# Substitutions in a minibinder against a large polyvalent protein associated domain

The target was a large polyvalent protein associated domain-containing protein from Pseudomonadota, possibly a single domain of it: MSSIGIIFRENRQLKELPEDWIPTPLGTRQKVCEIVGDIMRTVPSGRLALTVTVEGEDESLDPRTISVSGVWGDAEMMVIRALCLAFDGRFYDAETAEFIEL

The starting design was an 86-residue minibinder: SKKLILERIAIFAWIFKQLVFPDGKKIGAAFSEIISIIKNPGLTNEEKARKVIKVIEEGLGPFEKKYPFIKRLSNFLKAKLRMVLQ

The two are predicted to dock like this:
């Protein structure tokens, strides 16, 4: 079974966030997609069990989250860590309902 | 436990509502309904699971082709909810 997670820019604990909190934009869609693409190219195509999507319902708006799905072993976690570093973000794992430490 | 599964789903729905679809459109409304169902003390765990599955299918289903991540999320959540119904 595939796992699901989200990368977003936030350094507070979930319980500290207000009910109307919205994550900070990661950057322009063009720049975010460029950075993600650069990171994904550091690993040969077809060797990652990972799907990475720059999210946003309205593509004209700056994206705020990156979604991740798949099975994460060592190689996949290296990519996730690189994404978190690039955007000053954290990775939230839906299976454990916890942030994964980098 | 069944209660823990439902509690984790409510937290996840809240995060997805805030992080992926903050505009509160139809997708956000579905996540809000999921949270409301799970927090309802008048429902058994089995009733919560059945109602949340229905919200996923009716509220998120129409967006699964447009947003492949919604399809993956829907399948993940339904798999967890079916564990509550066992």
């Amino acid at each position: 079974m595939s796992s699901i997670g989200i990368i977003f820019r936030e350094n507070r604990q979930l319980k500290e966030l207000p009910e109307d909190w919205i994550p900070t934009p990661l950057g322009t869609r063009q720049k975010v997609c460029e950075i993600v693409g650069d990171i994904m190219r550091t690993v040969p195509s077809g060797r990652l069990a990972l799907t990475v999507t720059v999210e946003g319902e309205d593509e004209s708006l700056d994206p705020r989250t990156i979604s991740v799905s798949g099975v994460w072993g060592d190689a996949e976690m290296m990519v996730i860590r690189a994404l978190c570093l690039a955007f000053d973000g954290r990775f939230y794992d839906a299976e454990t309902a916890e942030f994964i430490e980098l | 436990s069944k209660k823990l599964i439902l509690e984790r789903i409510a937290i996840f729905a809240w995060i997805f509502k805030q992080l992926v679809f903050p505009d509160g459109k139809k997708i956000g409304a579905a996540f809000s309904e999921i949270i409301s169902i799970i927090k309802n003390p008048g429902l058994t765990n089995e009733e919560k699971a059945r109602k949340v599955i229905k919200v996923i299918e009716e509220g998120l289903g129409p967006f699964e082709k447009k947003y492949p991540f919604i399809k993956r999320l829907s399948n993940f959540l339904k798999a967890k909810l079916r564990m509550v119904l066992q």

The site centred on the target's strand residues Ile4, Ile6 and Tyr92, flanked by loops bearing Trp21, Glu57 and Glu95. Binder helix 1 ran from target Ala97 to Trp21 and Pro23, while helix 4 covered target Ile4 and reached Glu95. All structures and effects described here were computed, not measured, and real binding may differ.

Each candidate made one substitution in the template, the best design up to that point.

## 1. F12T

F12T, in helix 1, increased predicted affinity greatly. Phe12 had rested against target Ile4, Tyr92 and Ala94. Threonine gave up Ile4 but kept the others and hydrogen-bonded to Tyr92 through both backbone and side chain. Binder Ile11 and Val20 also reached target Ala97 and Ile6, respectively, suggesting that the smaller residue let the helix settle closer. This candidate became the template.

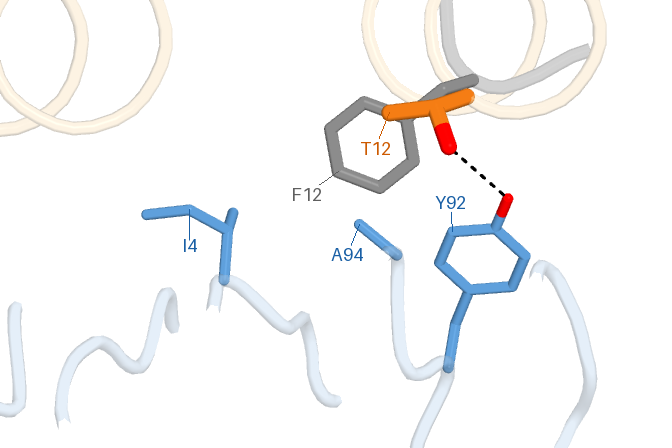
F12T beside target Ile4, Tyr92 and Ala94, with the old side chain gray, the new one orange and target residues blue. Here and below, any dashes link polar atoms that lie close in one sampled model; some don't hold up in repeat predictions, and the text doesn't count them.

## 2. I11L

Predicted affinity was essentially unchanged by I11L in helix 1. Isoleucine had touched target Tyr92 and Ala97, whereas leucine kept only Tyr92. Binder Thr12 lost target Ala94, perhaps offset by binder Trp14 meeting target Leu14. The template kept Ile11.

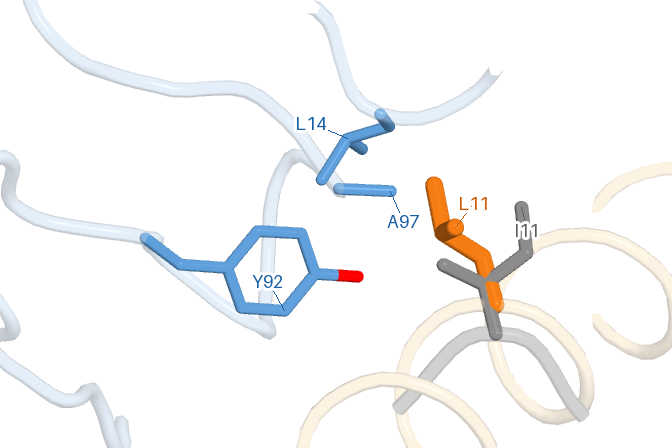
I11L with target Leu14, Tyr92 and Ala97.

## 3. R8K

R8K, earlier in helix 1, left predicted affinity about level. Lysine lay against target Thr96 and Ala97 as arginine had, so one long, positive side chain could apparently replace the other. Arg8 stayed.

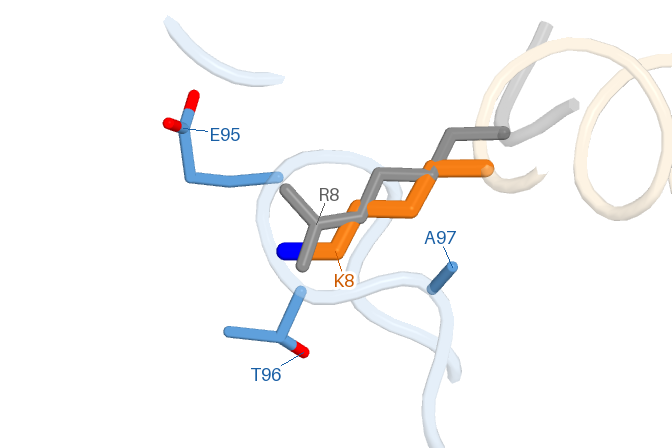
R8K near target Glu95, Thr96 and Ala97.

## 4. K80H

With K80H in helix 4, predicted affinity held steady. The salt bridge to target Glu95 became a hydrogen bond, suggesting that a full charge pair was unnecessary there. The substitution was not carried forward.

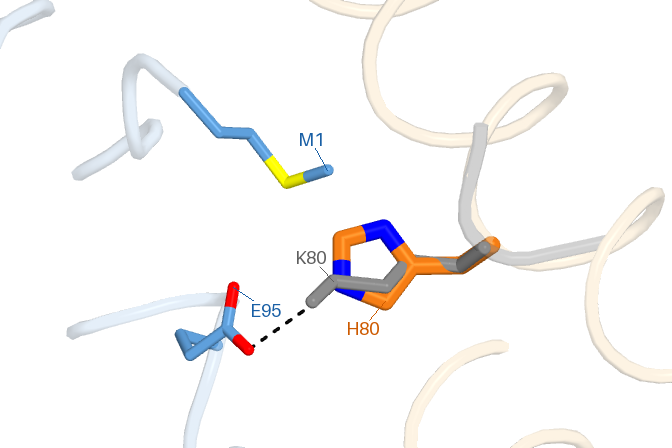
K80H with target Met1 and Glu95.

## 5. T12W

T12W decreased predicted affinity sharply. Threonine had fitted against target Tyr92 and Ala94, but with tryptophan the binder could not be placed reliably, leaving no new contacts to interpret. The indole was probably too bulky and could not reproduce threonine's hydrogen bonding to Tyr92. Thr12 was retained.

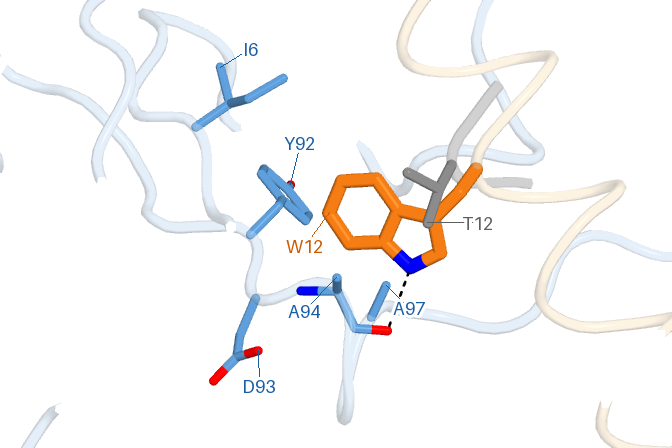
T12W among target Ile6, Tyr92, Ala94 and Ala97.

## 6. D23H

Predicted affinity increased with D23H, in the loop after helix 1. Aspartate had only grazed target Glu57 and Leu61, histidine only grazed Glu57, and binder Val20 lost its packing against target Ile6 and Glu55. These contacts did not explain the gain, although removing a negative charge near Glu57 may have eased repulsion. The template now carried F12T and D23H.

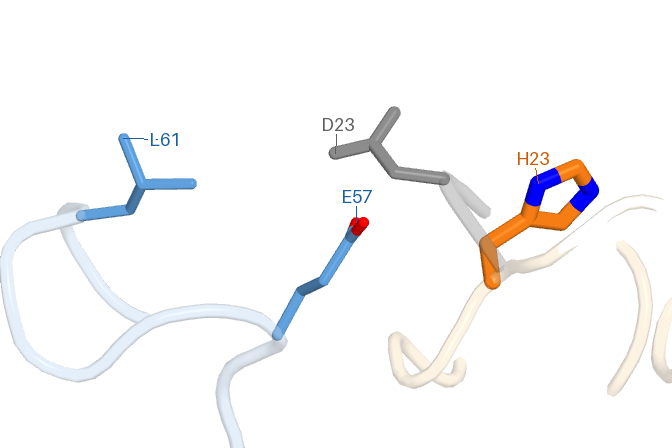
D23H near target Glu57 and Leu61.

## 7. I11K

I11K made no appreciable difference to predicted affinity. Lysine preserved isoleucine's packing against target Tyr92 and Ala97 and added a hydrogen bond to the Ala97 backbone. Such a bond competes with water and may have earned little. Ile11 remained.

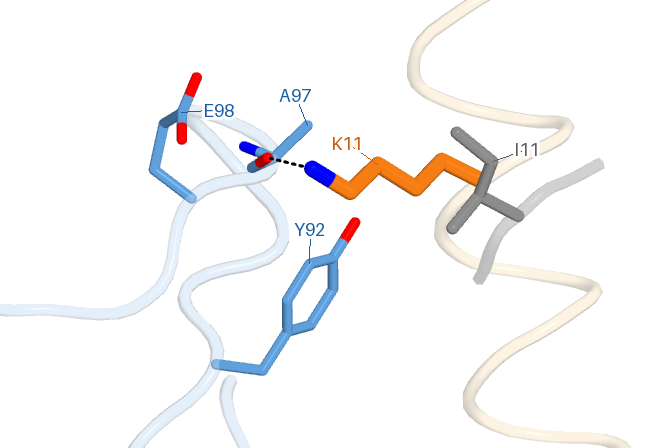
I11K beside target Tyr92, Ala97 and Glu98.

## 8. P22K

The loop substitution P22K was neutral for predicted affinity. Neither proline nor lysine made a lasting contact with the target, so the added charge presumably faced solvent. The template was unchanged.

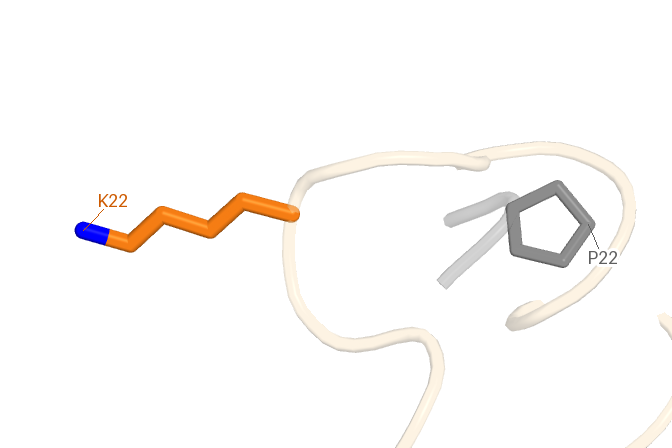
P22K, with the old binder laid onto the new pose and no target residue close enough to draw.

## 9. R8Y

A decrease in predicted affinity followed R8Y. Tyrosine still met target Thr96 and Ala97, and binder Lys66 even gained a salt bridge to target Glu57, so the contacts offered no explanation. Since lysine had been tolerated, position 8 may prefer a flexible, positive side chain near this acidic stretch of the target. Arg8 was kept.

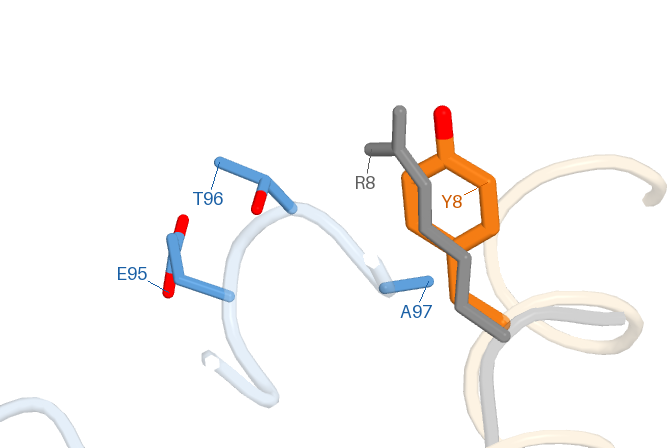
R8Y near target Glu95, Thr96 and Ala97.

## 10. F76L

F76L, in helix 4, caused a large decrease in predicted affinity. The phenyl ring had spanned target Ser3 and Ile4 on a strand and Ala94 and Glu95 on a loop, but leucine reached only the loop. Binder Phe16 also lost target Ile4. New hydrogen bonds from binder Gln18 to the target backbone apparently could not repay the poorer coverage of the strand, and Phe76 stayed.

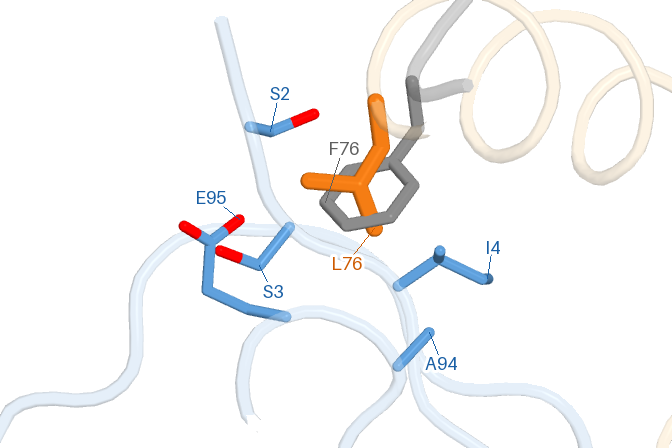
F76L between target Ser3, Ile4, Ala94 and Glu95.

## 11. Q18R

Predicted affinity scarcely moved with Q18R in helix 1. Arginine kept glutamine's contact with target Trp21 and added a salt bridge to target Glu19 and a hydrogen bond to its backbone. The cost of ordering and desolvating a long side chain may have cancelled the benefit. The template kept Gln18.

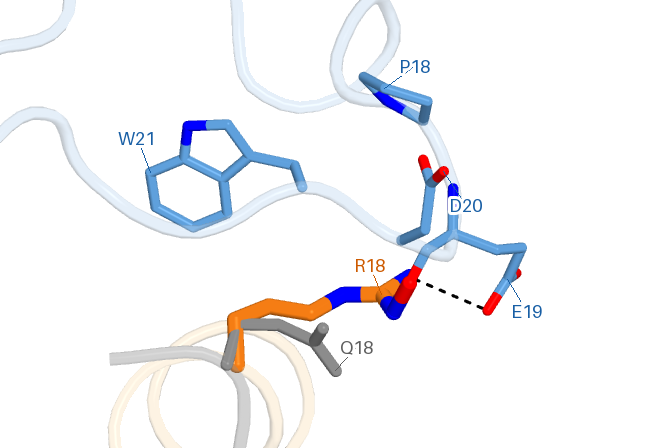
Q18R alongside target Pro18, Glu19, Asp20 and Trp21.

## 12. P22L

P22L left predicted affinity where it was. Proline had no persistent partner, and leucine merely brushed target Thr65, probably burying too little surface to matter. The substitution was not adopted.

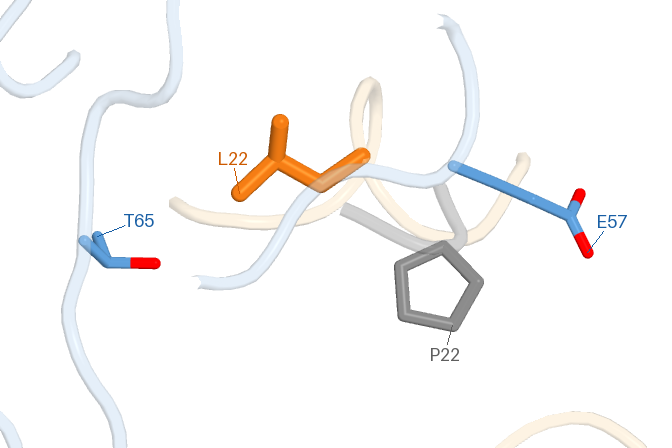
P22L near target Glu57 and Thr65.

## 13. F76T

Predicted affinity decreased steeply with F76T. Where the ring had packed from target Ser3 and Ile4 across to Ala94 and Glu95, threonine hardly reached Ile4 and Glu95. Binder Phe16 and Phe69 lost target Ile4 as well. As with leucine, a smaller residue seemed to loosen the surrounding aromatic cluster, and Phe76 was retained.

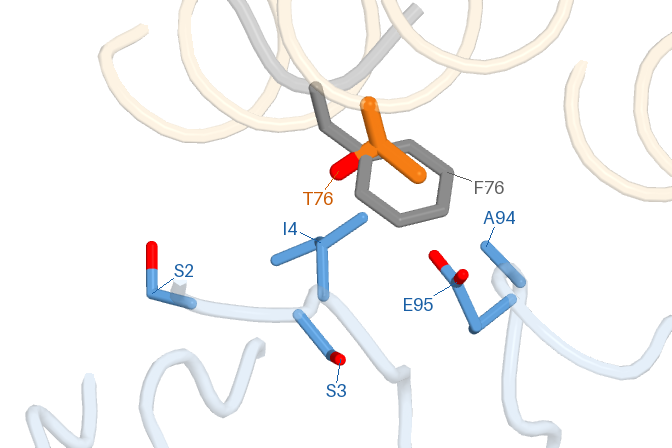
F76T between target Ser3, Ile4, Ala94 and Glu95.

## 14. L19Y

L19Y, near the end of helix 1, had little effect on predicted affinity. Leucine had contacted target Ile6, Phe8, Trp21, Pro23 and Thr65, and tyrosine kept all but Ile6. The ring was accommodated without evident advantage, so the template stood.

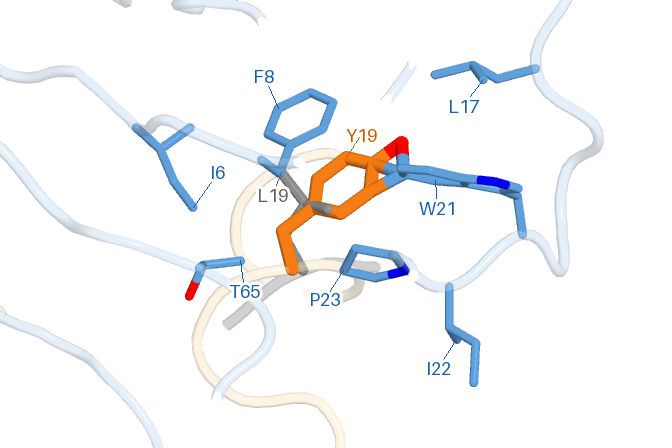
L19Y among target Ile6, Phe8, Trp21, Pro23 and Thr65.

## 15. I11M

After I11M, predicted affinity was much the same. Methionine covered target Tyr92 and Ala97 as isoleucine had, although binder Ile15 lost target Leu14. Side-chain shape seemed to matter little here, and Ile11 stayed.

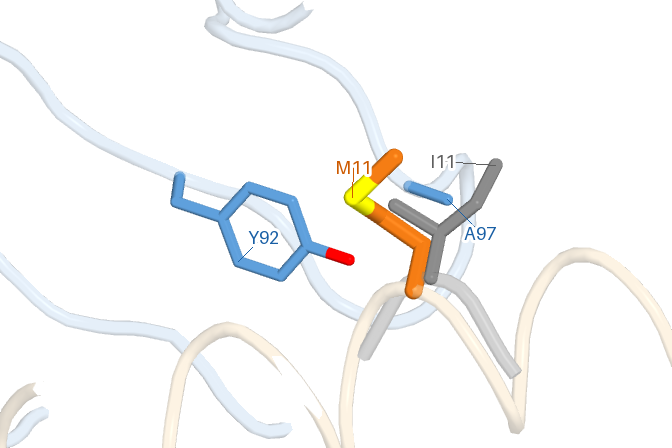
I11M against target Tyr92 and Ala97.

## 16. F16R

F16R, in helix 1, produced no clear change in predicted affinity. Phenylalanine had lain on target Ile4 and Ile6. Arginine kept Ile6 and formed a salt bridge with target Glu55, which may have compensated for both it and binder Phe69 losing target Ile4. The template retained Phe16.

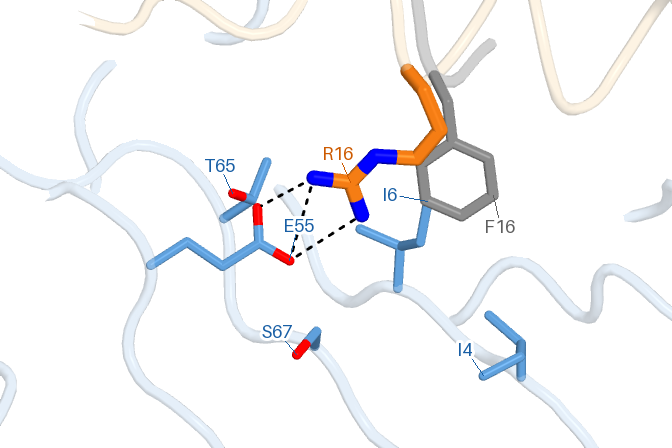
F16R with target Ile4, Ile6 and Glu55.

## 17. L19A

L19A brought a large increase in predicted affinity. Alanine kept target Trp21 and Pro23 while giving up leucine's contacts with Ile6, Phe8 and Thr65. Elsewhere, binder Trp14 gained packing against target Glu19 and a hydrogen bond to its backbone, and binder Phe16 reached target Tyr92. A methyl group may have let the helix seat better than either leucine or tyrosine allowed. This candidate became the template.

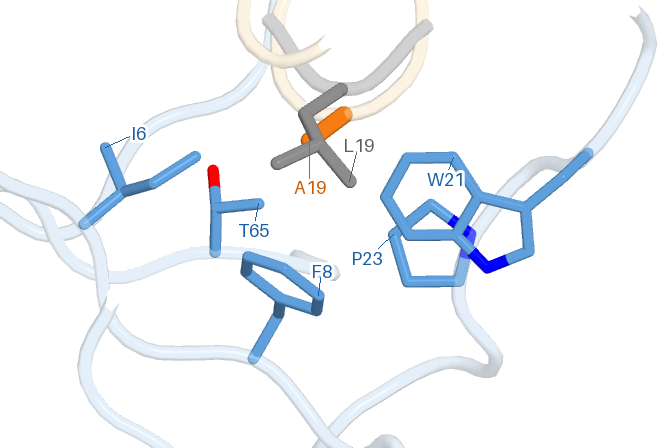
L19A among target Ile6, Phe8, Trp21, Pro23 and Thr65.

## 18. I11K

On the Ala19 template, I11K again left predicted affinity level. Lysine lost target Tyr92, kept Ala97, hydrogen-bonded to its backbone and formed a salt bridge with target Glu98. Binder Trp14 meanwhile lost its hydrogen bond to target Glu19, so gains and losses may have balanced. Ile11 was kept.

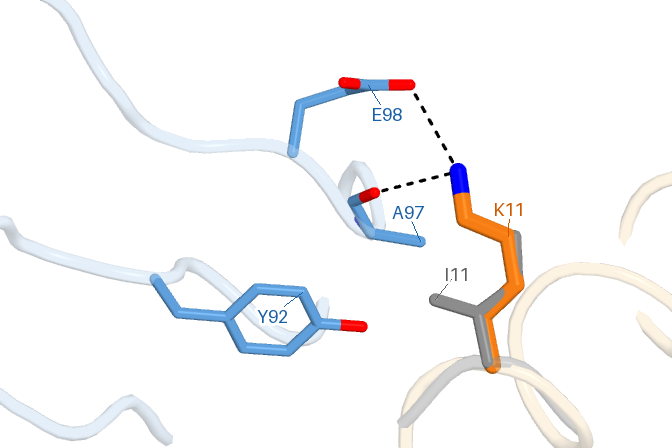
I11K with target Tyr92, Ala97 and Glu98.

## 19. K80Q

Predicted affinity was indifferent to K80Q. The salt bridge to target Glu95 disappeared and glutamine found no stable partner, suggesting that this charge pair contributed little. Lys80 remained.

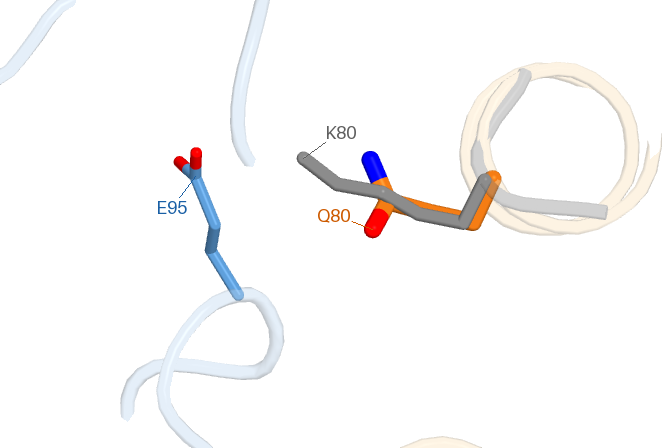
K80Q near target Glu95.

## The final design and what the target wants

Candidate 17, carrying F12T, D23H and L19A, was the best overall, with a confidently modelled interface and far higher predicted affinity than the start.

Its sequence was: SKKLILERIAITAWIFKQAVFPHGKKIGAAFSEIISIIKNPGLTNEEKARKVIKVIEEGLGPFEKKYPFIKRLSNFLKAKLRMVLQ

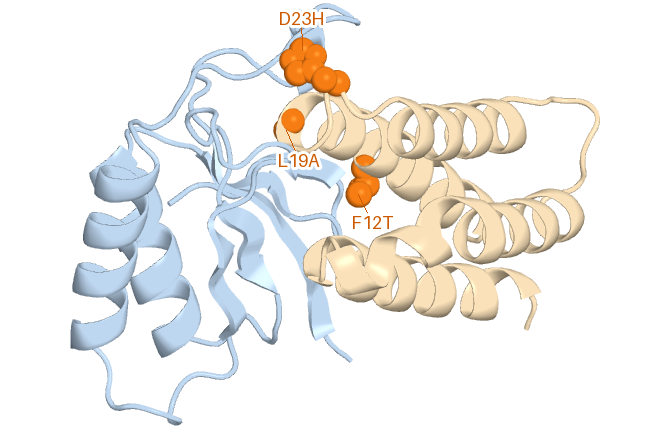
The final complex, with the target pale blue, the binder pale orange and side chains that differ from the start as orange spheres.

The predictions favored hydrophobic cover over the target's strands, with binder Phe16, Phe69, Leu73 and Phe76 gathered around target Ile4. Position 76 did best with its large aromatic ring, whereas position 16 also accepted arginine. Along helix 1, they favored a small hydrogen-bonding residue at 12, facing target Tyr92, and a very small one at 19, facing target Trp21 and Pro23. Binder Trp14, Ile15 and Arg72 also lined the interface but were never varied.

At the edges, the predictions preferred arginine or lysine to tyrosine at binder position 8, and histidine to aspartate at 23. Positions 11, 18, 22 and 80 tolerated every substitution tried, and extra salt bridges brought no net predicted gain. The main things to avoid, by these predictions, were a bulky aromatic residue at 12 and a smaller side chain at 76.